Biochemist: The target is endoribonuclease L-PSP from Halobacteria. The site mixes acidic and basic side chains with a few hydrophobic ones, so a binder has to make up for the water it displaces from charged groups. How does a nanobody manage that?

The target sequence is MSENITRKERDSSLTSPYSVRNRSLQLVCFDGQVPSKETVADQDVRTQTVKALERVHTVAAEAGVSRQDLMRTTVYLTDMNQLEAVTQAYDEFFEGQRPSRTFVGVEQLPNDATVQIEATGVCK

The starting nanobody is EVQLVESGGGVVQPGGSLRLSCAASGFTLSGLDMYWYRQAAGIERELIASILADGFTAYVDSVKGRFTISRDNSENTMYLQMNSLRAEDTGLYYCAAEPSGESYYGGYGGYEYWGQGTLVTVSS

In silico complex, binder last:
């Protein structure tokens, strides 16, 4: 993208504490993702977390949002005693470049899942 | 008949390599998310590698840099290249597949295909 600075007539304002760009990021909010029923029935919380994150990737990729462009995740758990295992799988998935996140303990999730992950990201 | 069939397992020395194959018959792999799991004796089956329909891959830390998951939709086959094998990699390796991008939120309409497993033995 060549930003048309001449048309913008705001070259000096680009170095100021405040400016407005003609191009904006779109905020994209994704449905919370849970693993499939089969995964919930047969797999531990680590696998459920990985698959929930992979589903987040799938919906994000359809909207043109990469892992690096995820800004916020909320991780719902039905058993906060498993937080360490969930966190480990989460950190492995993002390889140290994670969005902001919140962990929330809840009574129950869809599919009787142990984990659900809700994400928000940005795209151009 | 619809099935996944693993092959390529065997006995190998530590530091060696094996390439596992997972061939689908009766359906196409295109549009599916694919997985490799392994199960050591007396241990729960663990997800070790994923390849999603869009080509995204993820690995558990214990195999990162050593194992490579790949797929060839024209041959209707998924692969796992295993290098620098260690004794702890010994186990039964399963491939699995499920639909990508289908509604899993609140839904249980997904199906999973599983192979029978192929044995990998890393003996010193």
């Amino acid at each position: 993208m060549s930003e048309n600075i001449t048309r913008k007539e705001r070259d000096s304002s680009l170095t100021s504490p405040y400016s407005v760009r003609n191009r904006s990021l779109q905020l994209v909010c994704f449905d919370g993702q849970v693993p499939s029923k089969e995964t919930v029935a047969d797999q531990d919380v680590r696998t459920q977390t990985v698959k929930a994150l992979e589903r987040v990737h799938t919906v994000a990729a359809e909207a043109g949002v990469s892992r690096q462009d995820l800004m916020r995740t909320t991780v719902y758990l039905t058993d906060m005693n498993q937080l360490e295992a969930v966190t480990q799988a989460y950190d492995e998935f993002f390889e140290g470049q994670r969005p902001s996140r919140t962990f929330v303990g809840v009574e129950q999730l869809p599919n009787d899942a142990t984990v659900q992950i809700e994400a928000t990201g940005v795209c151009k | 008949e619809v099935q996944l069939v693993e092959s390529g397992g065997g006995v190998v020395q530590p530091g060696g390599s094996l390439r596992l194959s997972c061939a689908a018959s009766g359906f196409t792999l295109s549009g599916l998310d694919m997985y490799w799991y392994r199960q050591a004796a007396g241990i729960e089956r663990e997800l070790i590698a994923s390849i999603l329909a869009d080509g995204f891959t993820a690995y558990v830390d214990s195999v990162k840099g050593r194992f490579t998951i790949s797929r060839d939709n024209s041959e209707n086959t998924m692969y796992l290249q295993m290098n620098s094998l260690r004794a702890e990699d010994t186990g039964l390796y399963y491939c699995a597949a499920e639909p990508s991008g289908e509604s899993y939120y609140g839904g249980y309409g997904g199906y999973e295909y599983w192979g029978q497993g192929t044995l990998v033995t890393v003996s010193s």

Structural biologist: Everything I say about structures and binding comes from computed predictions, not measurements. Numbering runs sequentially along each chain, without an antibody scheme. In the starting model, framework residues and all three CDRs meet a surface centred on the target helix bearing K51, E54, R55 and H57. Each candidate is compared with the incumbent, the best design so far.

Biochemist: What does G110N do in CDR3?

Structural biologist: G110 only grazes the target's E38. The edit is predicted to be tolerated, with no clear gain, so the incumbent stays. N110 rests against target S36, and binder Y37 gains a hydrogen bond to target Q43. These contacts may only repay the cost of displacing water.

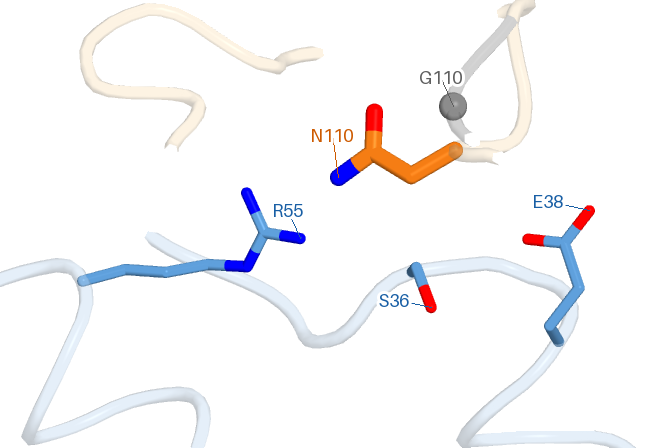
G110N near target S36, E38 and R55, with the old residue gray, the new one orange and target residues blue. Dashes in these pictures mark polar contacts in a single prediction; the text follows the consensus of the predictions, so the two can differ.

Biochemist: And E112R, further along that loop?

Structural biologist: E112 lies against target E38 and forms a salt bridge with target K51. The candidate comes out far behind in the prediction. It has no reliable placement on the target, but I infer that reversing the charge turns attraction to K51 into repulsion.

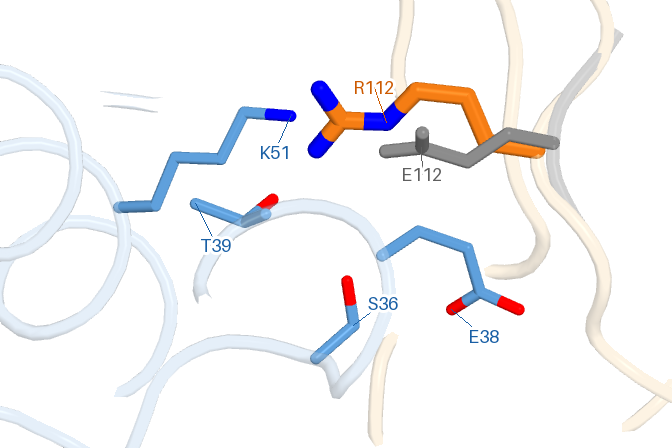
E112R laid onto the earlier design's pose, with target S36, E38, T39 and K51.

Biochemist: What about an uncharged residue there, E112F?

Structural biologist: This replaces the same partner of target K51. The predicted effect is strongly negative, and the binding geometry is uncertain. Phenylalanine brings no positive charge, so losing the carboxylate may be harmful in itself, though the ring could also fit poorly.

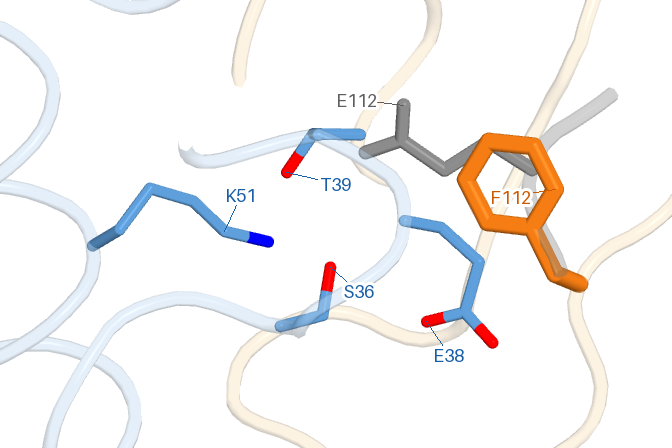
E112F with target S36, E38, T39 and K51.

Biochemist: How does Y35K fare in CDR1?

Structural biologist: The Y35 ring leans on target K51. This candidate is predicted to bind much more weakly. No trustworthy complex emerges; plausibly, the target lysine loses an aromatic surface for its aliphatic chain and faces a like charge instead.

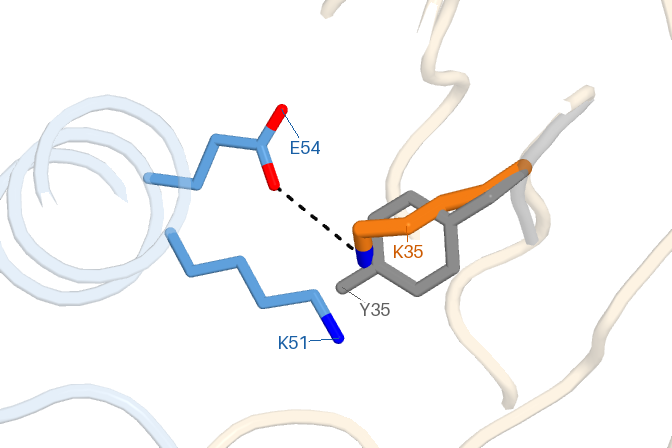
Y35K with target K51 and E54.

Biochemist: What happens with Y105R in CDR3?

Structural biologist: Y105 sits against P110 in a target loop. The prediction comes out about level, so tyrosine stays. R105 just brushes target D31, while binder Y108 settles against target V34 and P110 and makes a backbone hydrogen bond to N111. Binder E98 loses its salt bridge to target K51, so gains and losses may cancel.

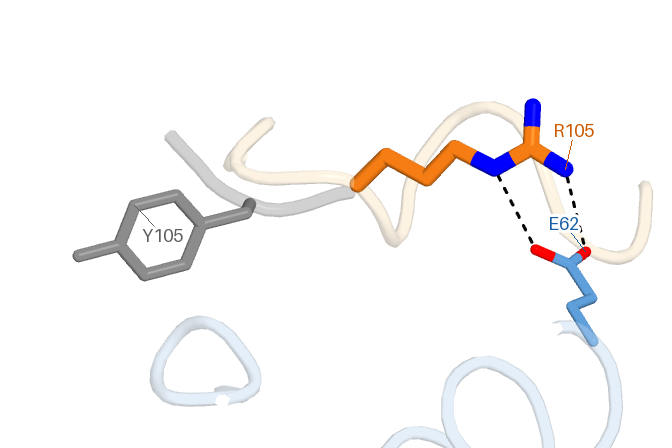
Y105R near target E62, with the old binder laid onto the new pose.

Biochemist: And E112K?

Structural biologist: Again the edit replaces the glutamate that touches target E38 and pairs with K51. It is predicted to be severely damaging, and the model finds no dependable arrangement. Arginine, phenylalanine and lysine all remove the negative charge, which makes that loss the simplest shared explanation.

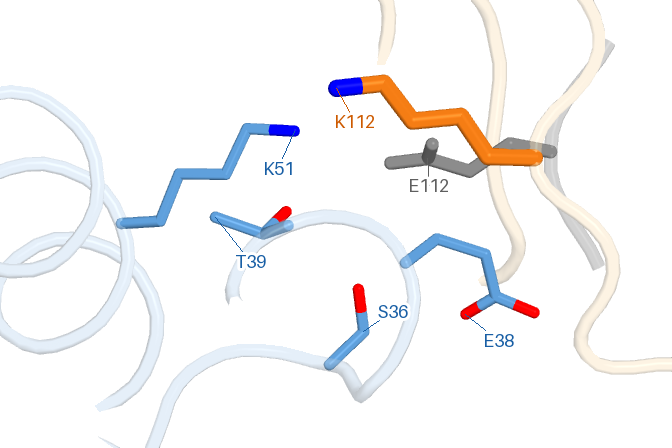
E112K laid onto the earlier design's pose, with target S36, E38, T39 and K51.

Biochemist: What does L52Y do in CDR2?

Structural biologist: L52 nestles against target E54 and H57. The candidate falls far behind in the prediction. Its contacts are too uncertain to read, but a longer, more rigid side chain may not fit where leucine meets the helix.

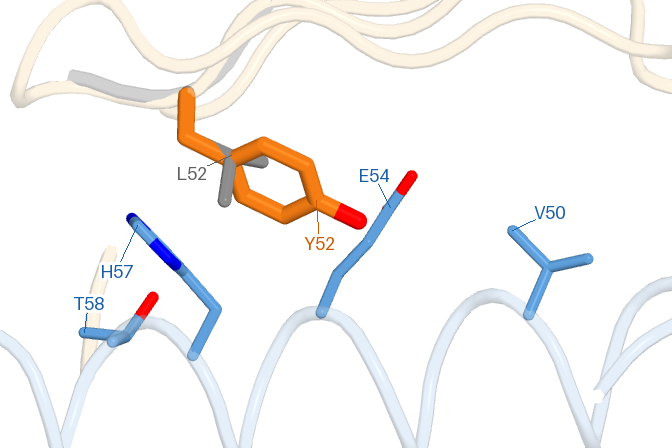
L52Y laid onto the earlier design's pose, with target V50, E54, H57 and T58.

Biochemist: How about Y104P in CDR3?

Structural biologist: Y104 rests on target R55. The predicted effect is neutral, and the edit is not kept. P104 contacts target D31 and forms a main-chain hydrogen bond with the backbone of V34, while binder Y105 gains a backbone hydrogen bond to target N111. The loop seems to trade one set of contacts for a comparable one.

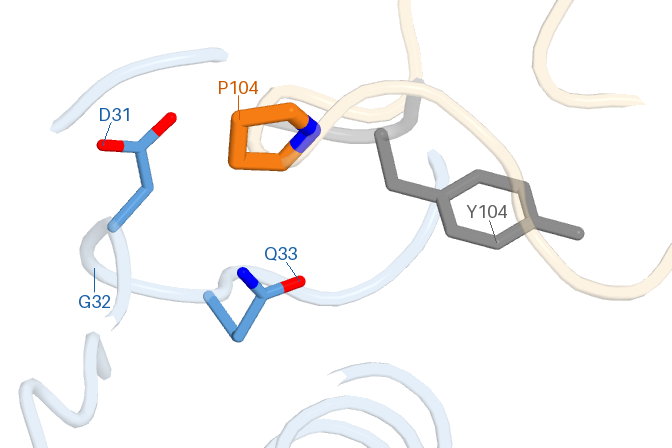
Y104P near target D31, G32 and Q33, with the old binder laid onto the new pose.

Biochemist: And E98R, at the base of CDR3?

Structural biologist: E98, like binder E112, forms a salt bridge with target K51. Predicted binding is far weaker. The nanobody cannot be placed with confidence; an arginine here is probably repelled by K51 and the target's nearby R55.

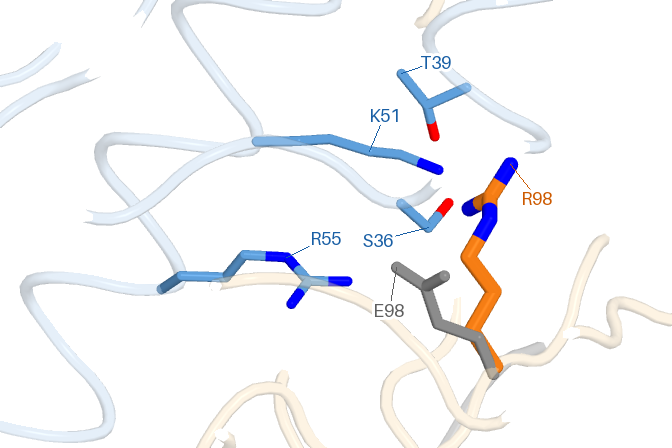
E98R laid onto the earlier design's pose, with target S36, T39, K51 and R55.

Biochemist: What comes of A58W in CDR2?

Structural biologist: A58 hardly reaches target E54. This candidate comes out ahead in the prediction and becomes the incumbent. W58 lies against target V50 and F93, so the likely benefit is burial of hydrophobic surface that a methyl group cannot cover.

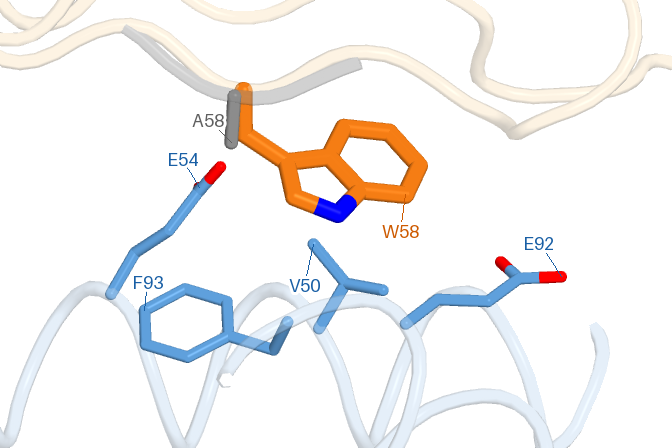
A58W with target V50, E54, E92 and F93.

Biochemist: With W58 in place, what does A53I do?

Structural biologist: A53, also in CDR2, has no lasting contact with the target. The prediction is essentially unchanged, so alanine stays. Isoleucine makes no consistent contact either, and extra hydrophobic bulk presumably earns nothing without a surface to cover.

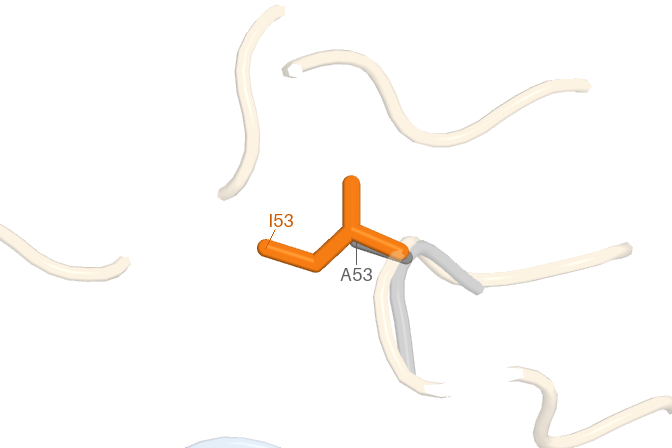
A53I, with no target residue close enough to be drawn.

Biochemist: And S103R in CDR3?

Structural biologist: S103 makes only glancing contact with target R55. Arginine is predicted to be tolerated but no better, and is not carried forward. It touches target V59 and forms a salt bridge with E62. Desolvating and immobilising such a long side chain may offset that attraction.

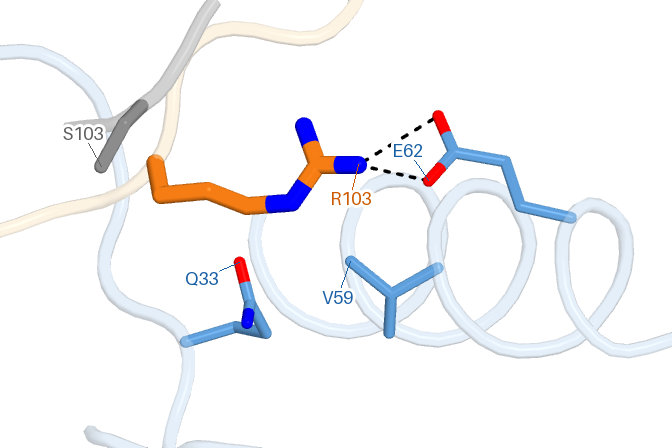
S103R with target Q33, V59 and E62.

Biochemist: How does Y105R behave in this background?

Structural biologist: Here Y105 lies against target D31 and G32. The candidate again comes out level in the prediction, and the incumbent stands. The pose shifts, leaving R105 without a steady partner. Binder E98 switches its salt bridge from target K51 to R55, binder Y104 gains contact with target V59, and binder E102 loses a backbone hydrogen bond to R55. CDR3 appears able to rearrange around this position at little cost.

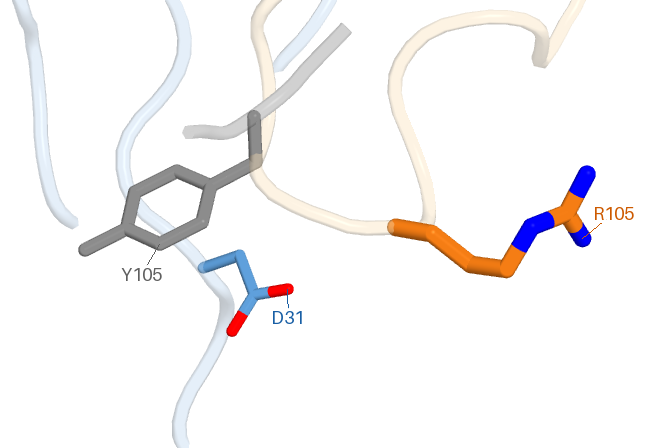
Y105R near target D31, with the old binder laid onto the new pose.

Biochemist: What about D33N in CDR1?

Structural biologist: D33 only skims target T58. The predicted effect is positive, making A58W/D33N the incumbent. N33 hydrogen-bonds to T58, and the nanobody shifts. Binder L47 gains contact with target K51, binder E98 a salt bridge to target R55, and binder Y104 a backbone hydrogen bond to target Q33. Meanwhile, binder W58 and D61 lose their packing against target F93 and E92, respectively, and binder K64 loses its salt bridge to target E95. A neutral amide that can donate hydrogen bonds may suit this spot better than a carboxylate, though so much moves that the cause is hard to isolate.

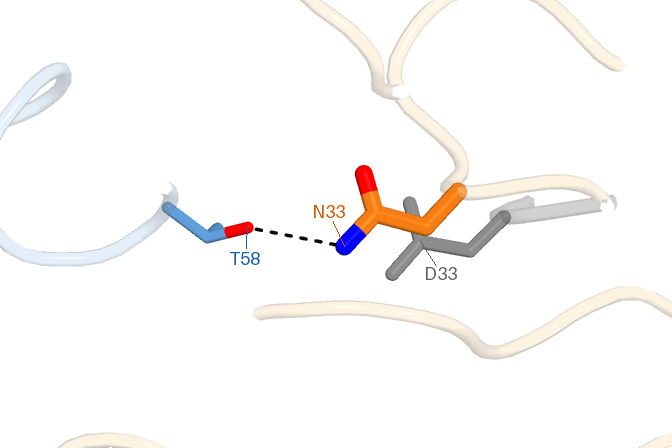
D33N with target T58.

Biochemist: And Y35W?

Structural biologist: Y35 still leans on target K51. The candidate is predicted to bind more tightly and becomes the incumbent. W35 keeps that contact and adds a hydrogen bond to target E54. Elsewhere, binder R45 gains a salt bridge to target D42, binder D54 meets target A61, and binder G106 makes a backbone hydrogen bond to target D31, while binder Y105 loses a hydrogen bond to target E62. Unlike lysine, the indole preserves an aromatic face for K51, and its NH seems better placed for E54 than the tyrosine hydroxyl.

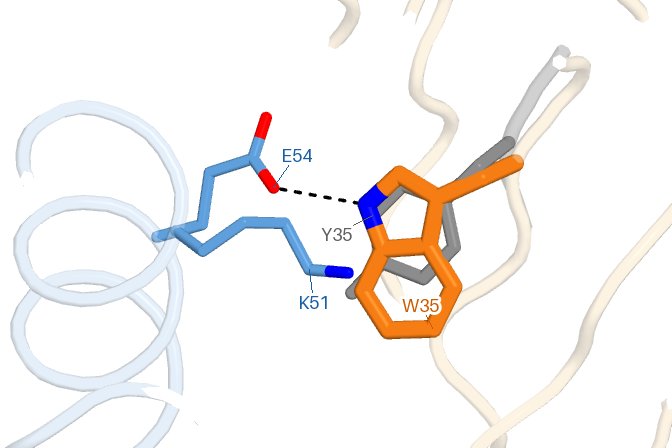
Y35W with target K51 and E54.

Biochemist: Which design is best overall?

Structural biologist: The one carrying D33N/Y35W/A58W. It comes out far ahead of the start in the prediction, with a confidently modelled interface.

Its sequence is EVQLVESGGGVVQPGGSLRLSCAASGFTLSGLNMWWYRQAAGIERELIASILADGFTWYVDSVKGRFTISRDNSENTMYLQMNSLRAEDTGLYYCAAEPSGESYYGGYGGYEYWGQGTLVTVSS

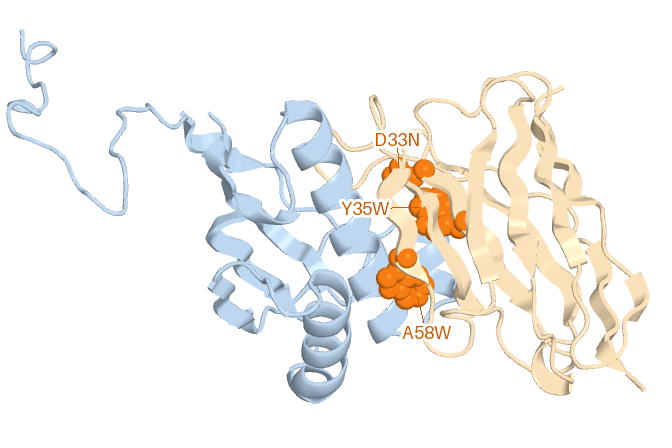
The whole final complex, with the target pale blue, the binder pale orange and the side chains that differ from the start as orange spheres.

Biochemist: So what does this target want from a binder?

Structural biologist: The predictions favor acidic and aromatic partners for the basic residues of the central helix. Binder E112 pairs with target K51, which also receives a hydrogen bond from binder Y37 and packing from L47 and W35. Binder E98 pairs with target R55 in the final model. Along that helix, the predictions favor tryptophan at binder position 35 to reach target E54, a neutral amide at 33 for target T58, leucine at 52 against target E54 and H57, and a large hydrophobic ring at 58 over target V50. Binder S50, D54 and F56 also make contacts, though no candidate tests them.

They disfavor a positive charge at binder positions 35, 98 or 112, phenylalanine in place of E112, and tyrosine at 52. Positions 53, 103, 104, 105 and 110 accept the edits tried without predicted gain, so an extra modelled contact, even a salt bridge, is not enough reason to keep an edit.